# Nanobody variants against diadenosine tetraphosphate hydrolase

The surface this nanobody covers on diadenosine tetraphosphate (Ap4A) hydrolase spans a loop near the N terminus, neighbouring strands and one face of a helix. It mixes acidic side chains, exposed backbone and hydrophobic patches. All structures and outcomes here are computed rather than measured, and real binding may differ.

Target sequence: MSRCIFCDIKDNPDNIVVQNELAFAIYDKHPVSKGHILVIPKRHFDSFFEATEEEIVRLYQLINECKKIIDEQFKPSGYNVGVNVGYDAGQTVFHLHIHLIPRYKGDTTHPIGSGIRHIKD

Starting nanobody: EVQLVESGGGLVQPGGSLTLSCAASGFDFEEYLLAWYRQAPGKKRELVAGISLKSLKNYMDSVKGRFTISRDNAKNSVYLQMNSLRAEDTAVYYCAAYIFEEGEFIRYWGQGTLVTVSS

This is the structural model for those sequences.
Amino acid sequence: MSRCIFCDIKDNPDNIVVQNELAFAIYDKHPVSKGHILVIPKRHFDSFFEATEEEIVRLYQLINECKKIIDEQFKPSGYNVGVNVGYDAGQTVFHLHIHLIPRYKGDTTHPIGSGIRHIKD
Amino acid sequence: EVQLVESGGGLVQPGGSLTLSCAASGFDFEEYLLAWYRQAPGKKRELVAGISLKSLKNYMDSVKGRFTISRDNAKNSVYLQMNSLRAEDTAVYYCAAYIFEEGEFIRYWGQGTLVTVSS
Repeated sequence: MSRCIFCDIKDNPDNIVVQNELAFAIYDKHPVSKGHILVIPKRHFDSFFEATEEEIVRLYQLINECKKIIDEQFKPSGYNVGVNVGYDAGQTVFHLHIHLIPRYKGDTTHPIGSGIRHIKD
Repeated sequence: EVQLVESGGGLVQPGGSLTLSCAASGFDFEEYLLAWYRQAPGKKRELVAGISLKSLKNYMDSVKGRFTISRDNAKNSVYLQMNSLRAEDTAVYYCAAYIFEEGEFIRYWGQGTLVTVSS
């Protein structure tokens, strides 16, 4: 049976940046931008739509803590926040993880800039 | 060279207090996240407390209200004030820093300081 990489990280918290009762955060190992964070529930479930309301509150709180930390570290000019739900939307690890991606002036070559409208290239 | 040196561990009775210190060198201390971890015998290491550049603080649930993390950038030091100690707090305590190098965050560790809580 395959091990879940995020369950392994929860159980070995050396890489955890911040956590609360129901969630933890790590820096992405393959960041889109400097300071790219993953915010991850401690319970193993695949889909954003399977989260309990309490889990959503705790995830949101941790996203805000992470934003404050990244603001201190790198002073980004914007953020993308998103999830991939399902294989066809690009989910490759089937344990929910919310991407917090800091954005900086000039960090995309796209004519209109990057954004959620361009995730289907 | 990055160095983190913990001190302040020792033997203390339940209900007692200790202050751990970590002296840091070899990096721009004020620019990085600092943390305290602990590892009890036969247990996995756990994150106890973390502190951001501007002193945003984060604690594991079982130590909230009893432990306080702080930093003094003038002394390149991070502290853990531990009050109302319990037997379950017995562990080796490690200071850690997350340092951004060549496009990634790398964690550095101190050698650890032993805290024993026993009656």

Numbering is sequential along each chain and follows no antibody scheme. Every mutation is in the binder, and each variant is compared with the parent sequence, the best design up to that point.

## 1. Positions 53, 105 and 107

This variant changes leucine 53 to phenylalanine in CDR2, with phenylalanine 105 to tyrosine and arginine 107 to lysine in CDR3. Leu53 rests on target Glu72 and Gln73, Phe105 covers target Tyr27, Gln73 and Phe74, and Arg107 hydrogen bonds to the backbone of target Asp14.

Given these mutations, the variant is expected to fall far short of the parent sequence in binding. No reliable complex emerges, and the three effects cannot be separated.

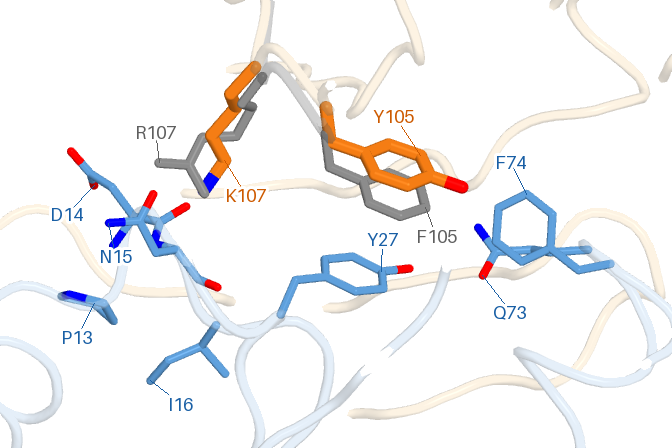
Phenylalanine 105 to tyrosine and arginine 107 to lysine are overlaid on the parent pose, with old side chains gray, new ones orange and target residues, including Asp14 and Tyr27, blue. In every panel, a dashed line is a polar contact in that particular model; only those that persist from model to model count as bonds in the text.

## 2. Position 107

Arginine 107 to asparagine shortens and neutralizes the side chain that reaches the backbone of target Asp14.

When it is introduced, the predicted complex is much weaker, and the binder's placement becomes uncertain. Asparagine may suit the local CDR3 conformation poorly, so this does not establish that the hydrogen bond is required.

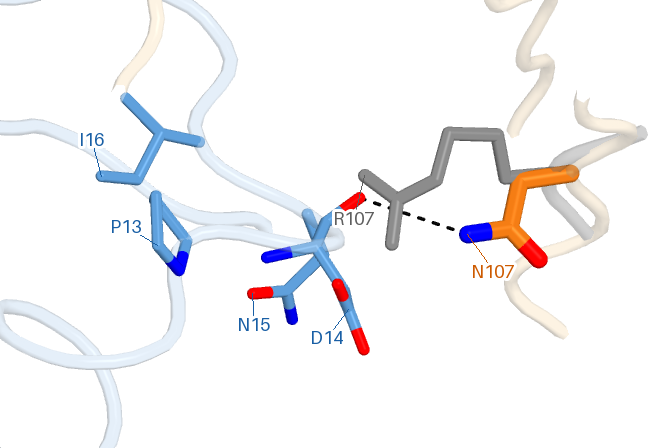
Arginine 107 to asparagine is shown beside target Pro13 through Ile16.

## 3. Positions 52, 98 and 105

The mutations are serine 52 to methionine, tyrosine 98 to tryptophan and phenylalanine 105 to asparagine. Ser52 in CDR2 hydrogen bonds to target Glu72. Tyr98 in CDR3 bonds to the target's Asn15 backbone and lies against its Val17 and Tyr27, while Phe105 meets its Tyr27, Gln73 and Phe74.

The computed verdict is strongly detrimental, with no dependable binding geometry. Crowding by the two larger residues and lost hydrophobic contact at position 105 are both plausible causes.

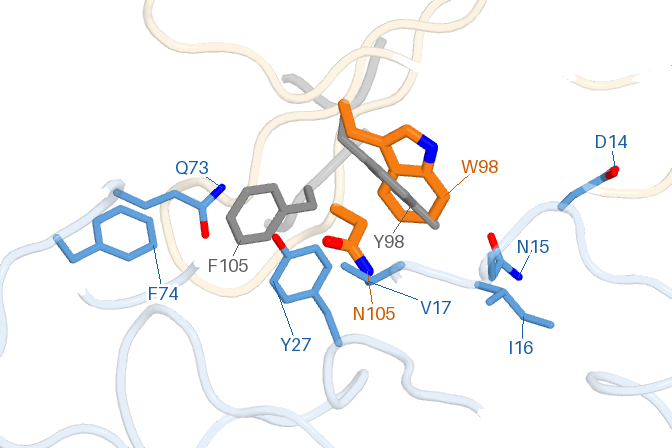
Tyrosine 98 to tryptophan and phenylalanine 105 to asparagine are overlaid on the parent pose near target Val17, Tyr27 and Phe74.

## 4. Position 105

Phenylalanine 105 to methionine puts a flexible chain where a ring contacts target Tyr27, Gln73 and Phe74.

Given this mutation, the variant is expected to bind about as well as the parent sequence, which stays in place. Met105 keeps only the Tyr27 contact, while binder Tyr37 gains a hydrogen bond to the backbone of target Ile16. The aromatic ring appears dispensable.

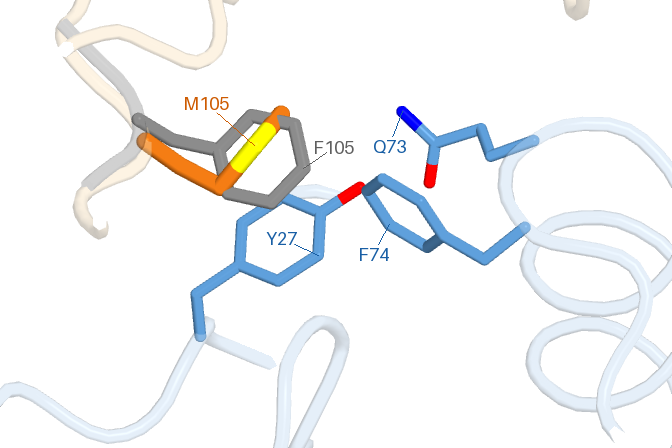
Phenylalanine 105 to methionine is shown with target Tyr27, Gln73 and Phe74.

## 5. Position 56

Leucine 56 to asparagine makes a CDR2 side chain polar where it leans on target Lys68.

With asparagine introduced, the modelled complex is far weaker and has no well-defined arrangement. Lysine has a long hydrocarbon stem beneath its charge, which leucine probably covers better than an amide can.

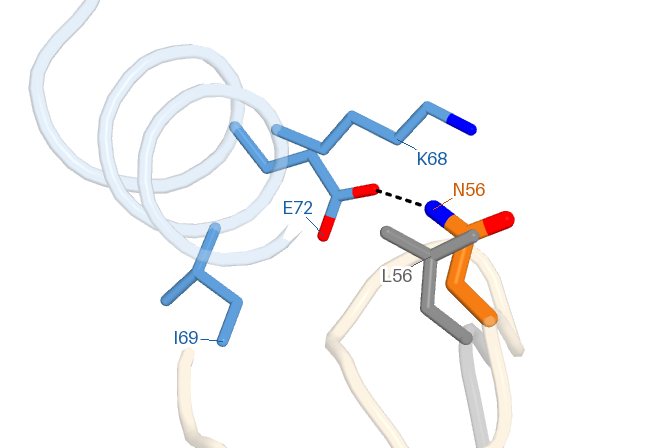
Leucine 56 to asparagine appears beside target Lys68, Ile69 and Glu72.

## 6. Positions 100, 102 and 105

Three CDR3 mutations come together: phenylalanine 100 to valine, glutamate 102 to aspartate and phenylalanine 105 to methionine. Phe100 touches target Phe74, Glu102 has no lasting contact, and Phe105 meets target Tyr27, Gln73 and Phe74.

The predicted verdict is beneficial, and this variant becomes the parent sequence. Val100 and Met105 both settle on target Tyr27, Met105 also reaches target Asn15, and Asp102 grazes target Pro31. Binder Leu33 loses its packing against target Ile69, and binder Tyr98 its bond to target Asn15. Smaller side chains may fit better around the target's Tyr27, though no single mutation can take the credit.

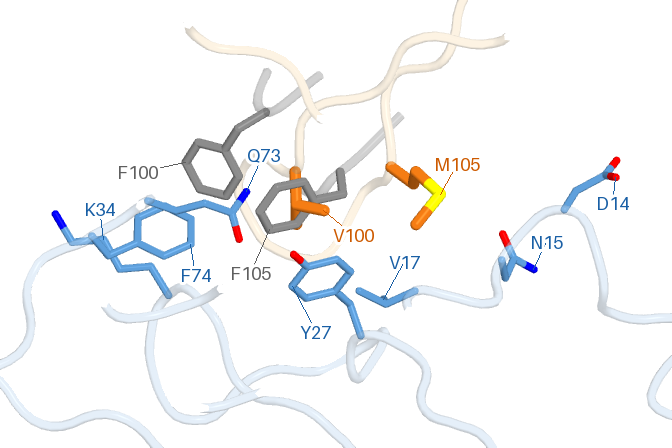
Phenylalanine 100 to valine and phenylalanine 105 to methionine are shown near target Asn15, Tyr27 and Phe74.

## 7. Position 102

Aspartate 102 to valine removes a CDR3 charge that only brushes target Pro31.

Given this mutation, the variant is expected to trail the parent sequence by a wide margin, and it cannot be placed reliably. So slight a contact does not explain the loss. Branched, hydrophobic valine may distort a loop that accommodates acidic residues.

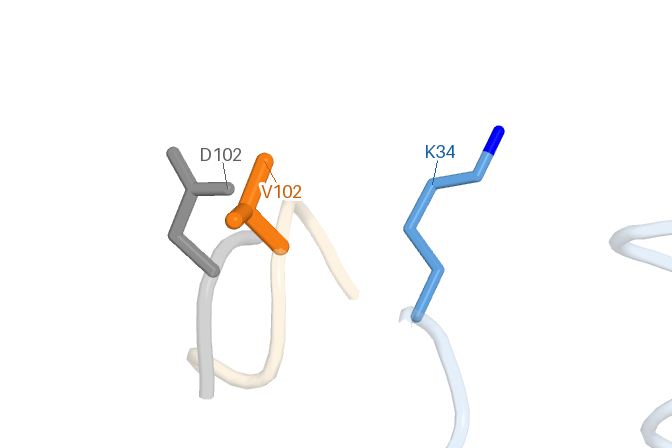
Aspartate 102 to valine is drawn with target Lys34.

## 8. Position 107

Arginine 107 to threonine shortens a residue that lies against target Asp14 and bonds to its backbone.

When threonine is introduced, the predicted complex is tighter, and the mutation is carried forward. Thr107 makes no persistent target contact, but binder Tyr98 gains a hydrogen bond to the backbone of target Val17. The benefit may be indirect, since threonine favors an extended backbone more than asparagine does. Asparagine was, however, tested in a different parent.

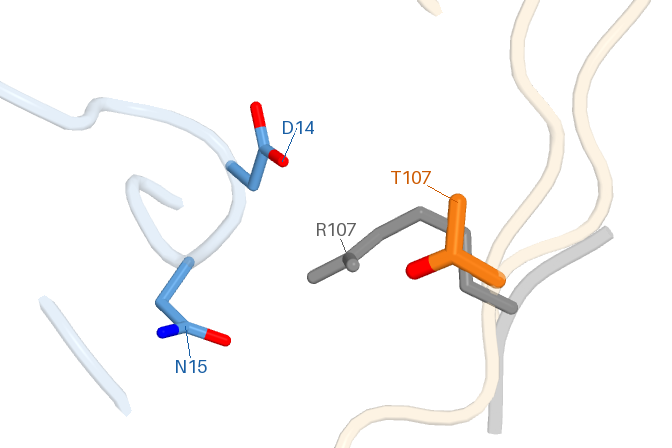
Arginine 107 to threonine appears beside target Asp14 and Asn15.

## 9. Position 58

Asparagine 58 to aspartate turns a CDR2 amide into an acid. Asn58 rests on target Val18 and hydrogen bonds to the target's Glu65 and Gln19 backbone.

The computed verdict is severely detrimental, and the binding mode is unresolved. Aspartate lacks the amide's hydrogen bond donor and probably repels Glu65.

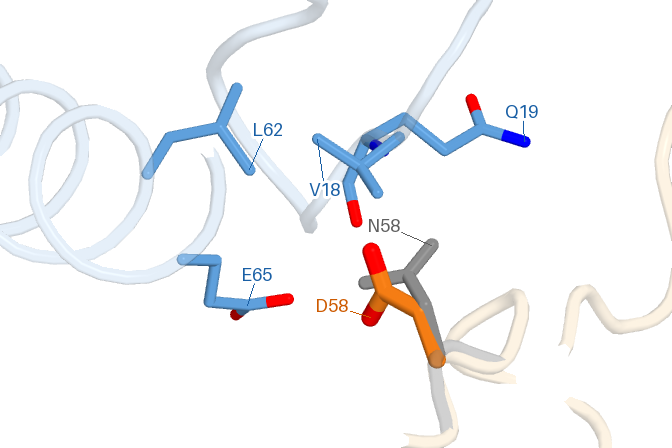
Asparagine 58 to aspartate is overlaid on the parent pose near target Val18, Gln19 and Glu65.

## 10. Position 56

Leucine 56 to tyrosine enlarges the side chain lying on target Lys68.

Given this mutation, the variant is expected to bind far less well than the parent sequence. Tyr56 hydrogen bonds to target Glu65 and presses against it, Lys68 and Ile69, and binder Leu33 regains target Ile69. However, binder Tyr37 and Leu53 lose their packing on target Asp14 and Glu72 respectively, and binder Lys54 nears the like charge of target Lys75. The ring seems to gain local contacts by shifting the wider interface.

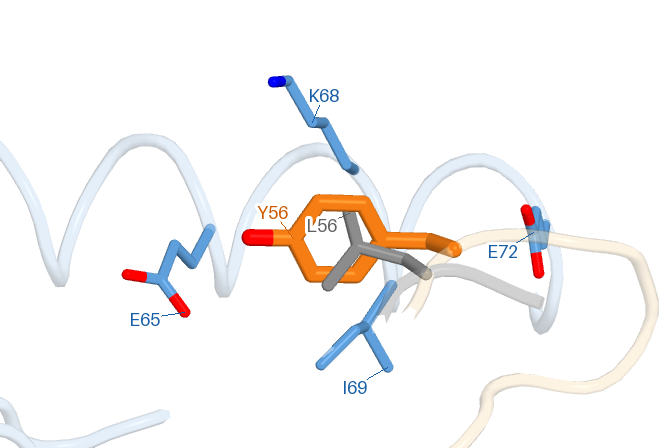
Leucine 56 to tyrosine is shown against target Glu65, Lys68, Ile69 and Glu72.

## 11. Position 98

Tyrosine 98 to lysine replaces the CDR3 aromatic residue bonded to the backbone of target Val17.

When lysine is introduced, the modelled complex is much tighter, and the variant becomes the parent sequence. Lys98 hydrogen bonds to the backbone of target Ile16. Its flexible, positive side chain may suit a backbone carbonyl close to the target's acidic Asp14, although exchanging one bond for another hardly explains so large a gain.

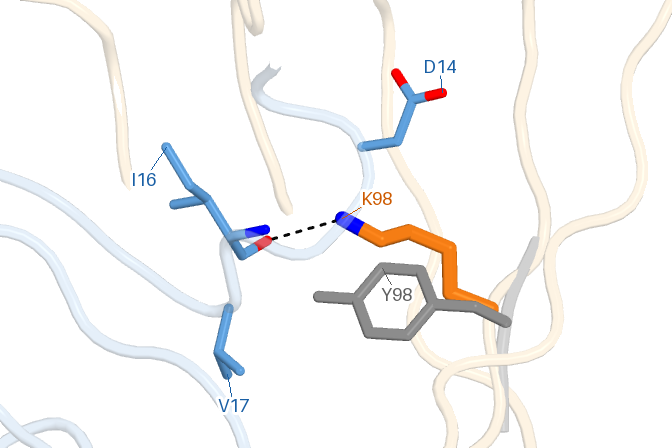
Tyrosine 98 to lysine is drawn with target Asp14, Ile16 and Val17.

## 12. Position 52

Serine 52 to aspartate replaces the hydroxyl that hydrogen bonds to target Glu72.

The predicted verdict is strongly detrimental, and no trustworthy pose results. The likely cause is that two negative charges now meet where a donor faced an acceptor.

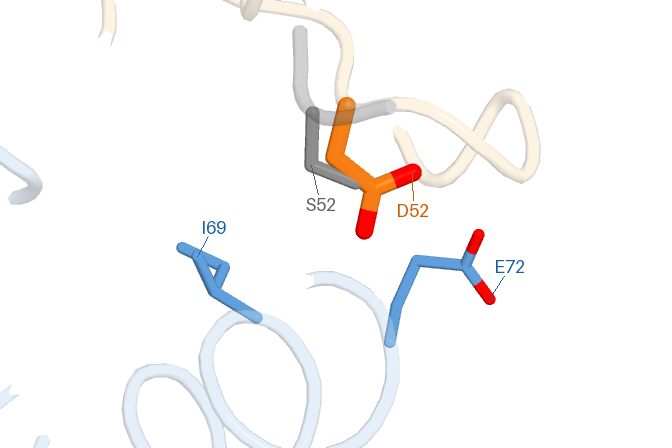
Serine 52 to aspartate appears beside target Ile69 and Glu72.

## 13. Position 58

Asparagine 58 to aspartate is now made in the parent carrying Lys98. Asn58 still engages target Val18, Gln19 and Glu65.

Given this mutation, the variant is expected to fall far below the parent sequence in binding, again without a settled pose. The CDR3 gain apparently cannot offset an acid facing Glu65.

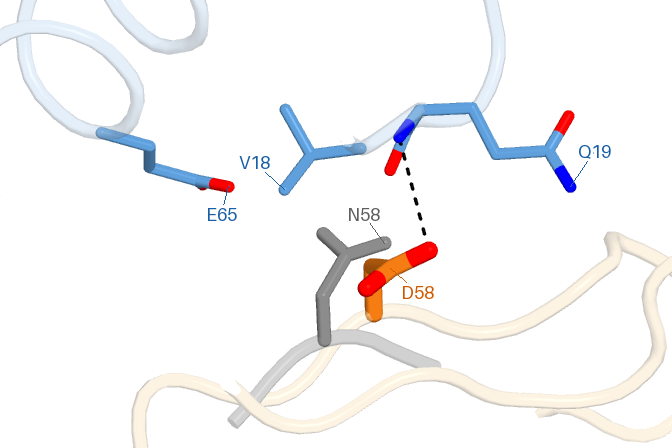
Asparagine 58 to aspartate is shown with target Val18, Gln19 and Glu65.

## 14. Position 105

Methionine 105 to phenylalanine restores the starting residue at a site now touching target Val17 and Tyr27.

When the ring returns, the predicted complex is weaker. Phe105 keeps Tyr27 but trades Val17 for target Asn15, and binder Lys98 adds a bond to the backbone of target Asp14. Since the two residues are comparable in variant 4, methionine's flexibility may matter only in the altered CDR3.

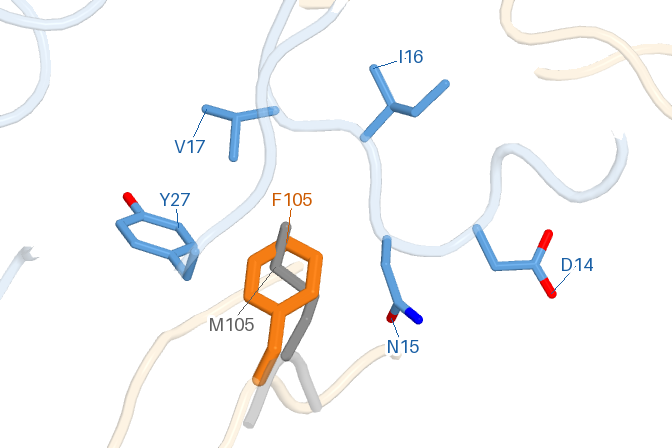
Methionine 105 to phenylalanine appears near target Asn15, Val17 and Tyr27.

## 15. Position 107

Threonine 107 to serine removes a methyl group from a residue in marginal contact with target Asp14.

The computed verdict is inconsequential, so Thr107 stays. Ser107 touches Asp14 just as lightly, suggesting that either small hydroxyl side chain serves.

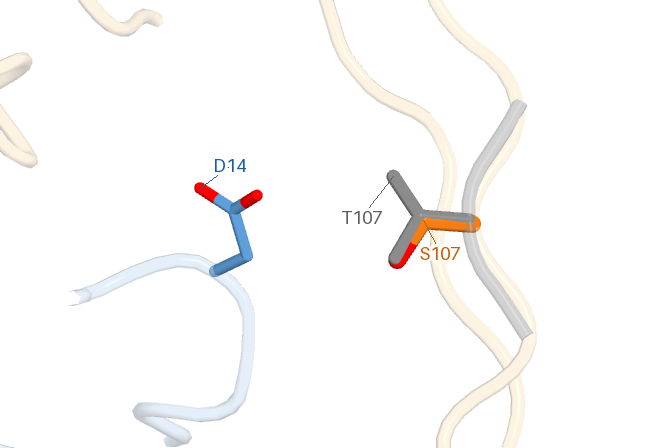
Threonine 107 to serine is drawn beside target Asp14.

## 16. Position 52

Serine 52 to threonine adds a methyl group while keeping the hydroxyl that bonds to target Glu72.

Given this mutation, the variant is expected to fall well short of the parent sequence, a large loss that leaves its placement unclear. The branch probably crowds the site or turns the hydroxyl away from its partner.

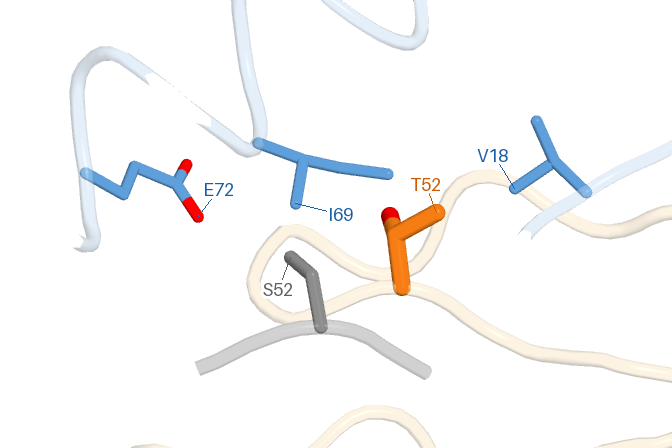
Serine 52 to threonine is shown among target Val18, Ile69 and Glu72.

## 17. Position 33

Leucine 33 to methionine lengthens a CDR1 side chain that skims target Val17, Tyr27, Ile69 and Gln73.

With methionine introduced, the modelled complex is weaker. Met33 retains only faint contact with Tyr27 and Ile69, and binder Leu53 no longer packs against target Glu72. Leucine's compact shape may help seat the neighbouring CDR2.

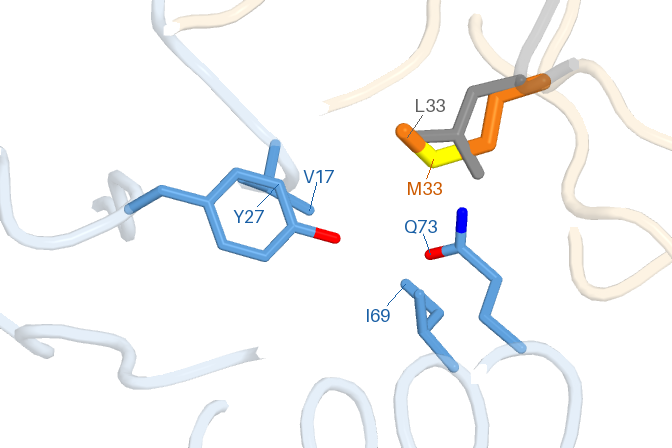
Leucine 33 to methionine appears with target Val17, Tyr27, Ile69 and Gln73.

## 18. Position 52

Serine 52 to asparagine swaps the hydroxyl bonded to target Glu72 for a larger amide.

The predicted verdict is heavily detrimental, with no convincing complex. Asparagine can also donate hydrogen bonds, so size and geometry are the likelier obstacles.

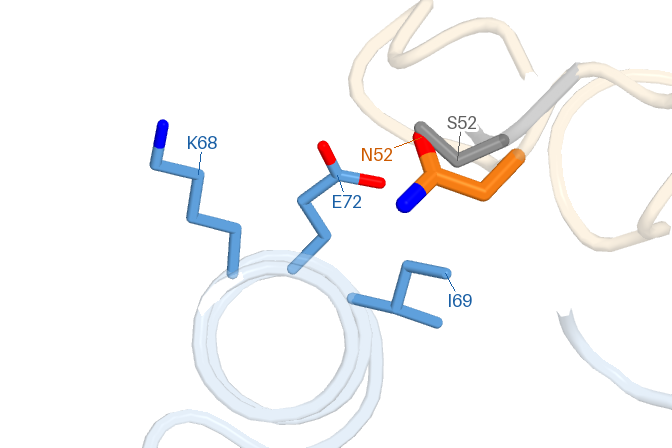
Serine 52 to asparagine is overlaid on the parent pose near target Lys68, Ile69 and Glu72.

## 19. Positions 53, 59 and 100

This variant combines leucine 53 to arginine, tyrosine 59 to asparagine and valine 100 to leucine. Leu53 lies on target Glu72 and Gln73, with its backbone bonded to Glu72. Tyr59 in CDR2 grazes target Gln19, and Val100 contacts target Tyr27 and Phe74.

Given these mutations, the variant is expected to bind far more weakly than the parent sequence, and its position is indeterminate. Packing may suffer in either CDR2 or CDR3, but no one mutation can be blamed.

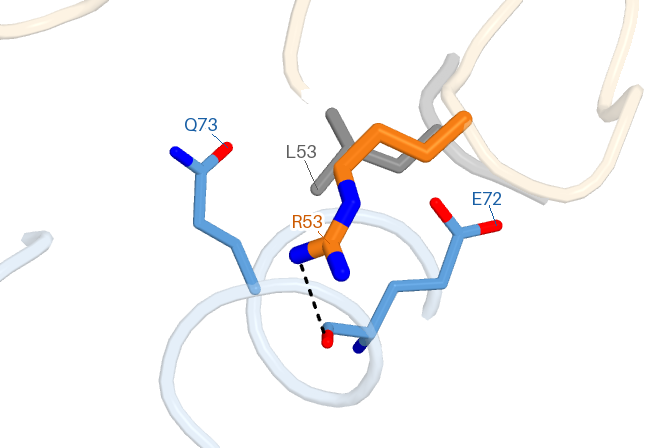
Leucine 53 to arginine is shown beside target Glu72 and Gln73.

## The best design and what the target wants

Variant 11 is the best overall, with a confidently modelled interface and far better predicted binding than the start. It carries tyrosine 98 to lysine, phenylalanine 100 to valine, glutamate 102 to aspartate, phenylalanine 105 to methionine and arginine 107 to threonine.

Final nanobody: EVQLVESGGGLVQPGGSLTLSCAASGFDFEEYLLAWYRQAPGKKRELVAGISLKSLKNYMDSVKGRFTISRDNAKNSVYLQMNSLRAEDTAVYYCAAKIVEDGEMITYWGQGTLVTVSS

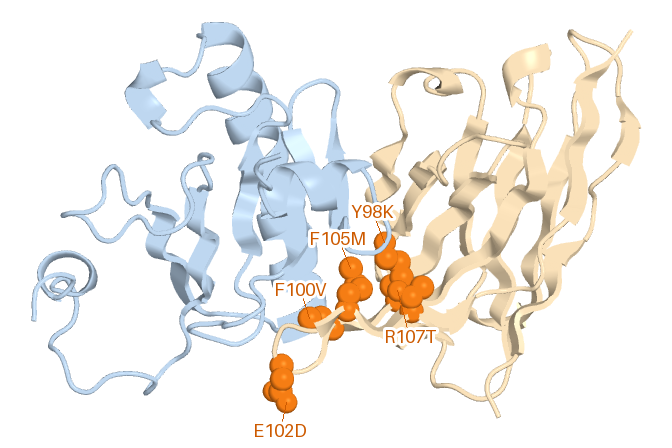
The whole final complex shows the target in pale blue and the binder in pale orange, with side chains that differ from the start as orange spheres.

Against the target helix, the predictions favor keeping CDR2 intact. Binder Ser52 and the backbones of Leu53 and Lys54 hold target Glu72, binder Leu56 covers target Lys68, and binder Asn58 links target Glu65 and Gln19. The framework also contributes in the model, although no variant tests it: binder Lys44 and Arg45 form salt bridges with target Asp11 and Asp14, while binder Tyr37, Leu47 and Trp109 meet the target's N-terminal loop.

In CDR3, the predictions favor lysine at 98 to reach the target backbone, and modest hydrophobic residues, valine at 100 and methionine at 105, around target Tyr27. Aspartate at 102 and threonine or serine at 107 are favored despite little direct contact, as is leucine at 33 in CDR1. The predictions argue against enlarging binder Ser52, placing an acid at 58, or using asparagine or tyrosine at 56, valine at 102 or asparagine at 107.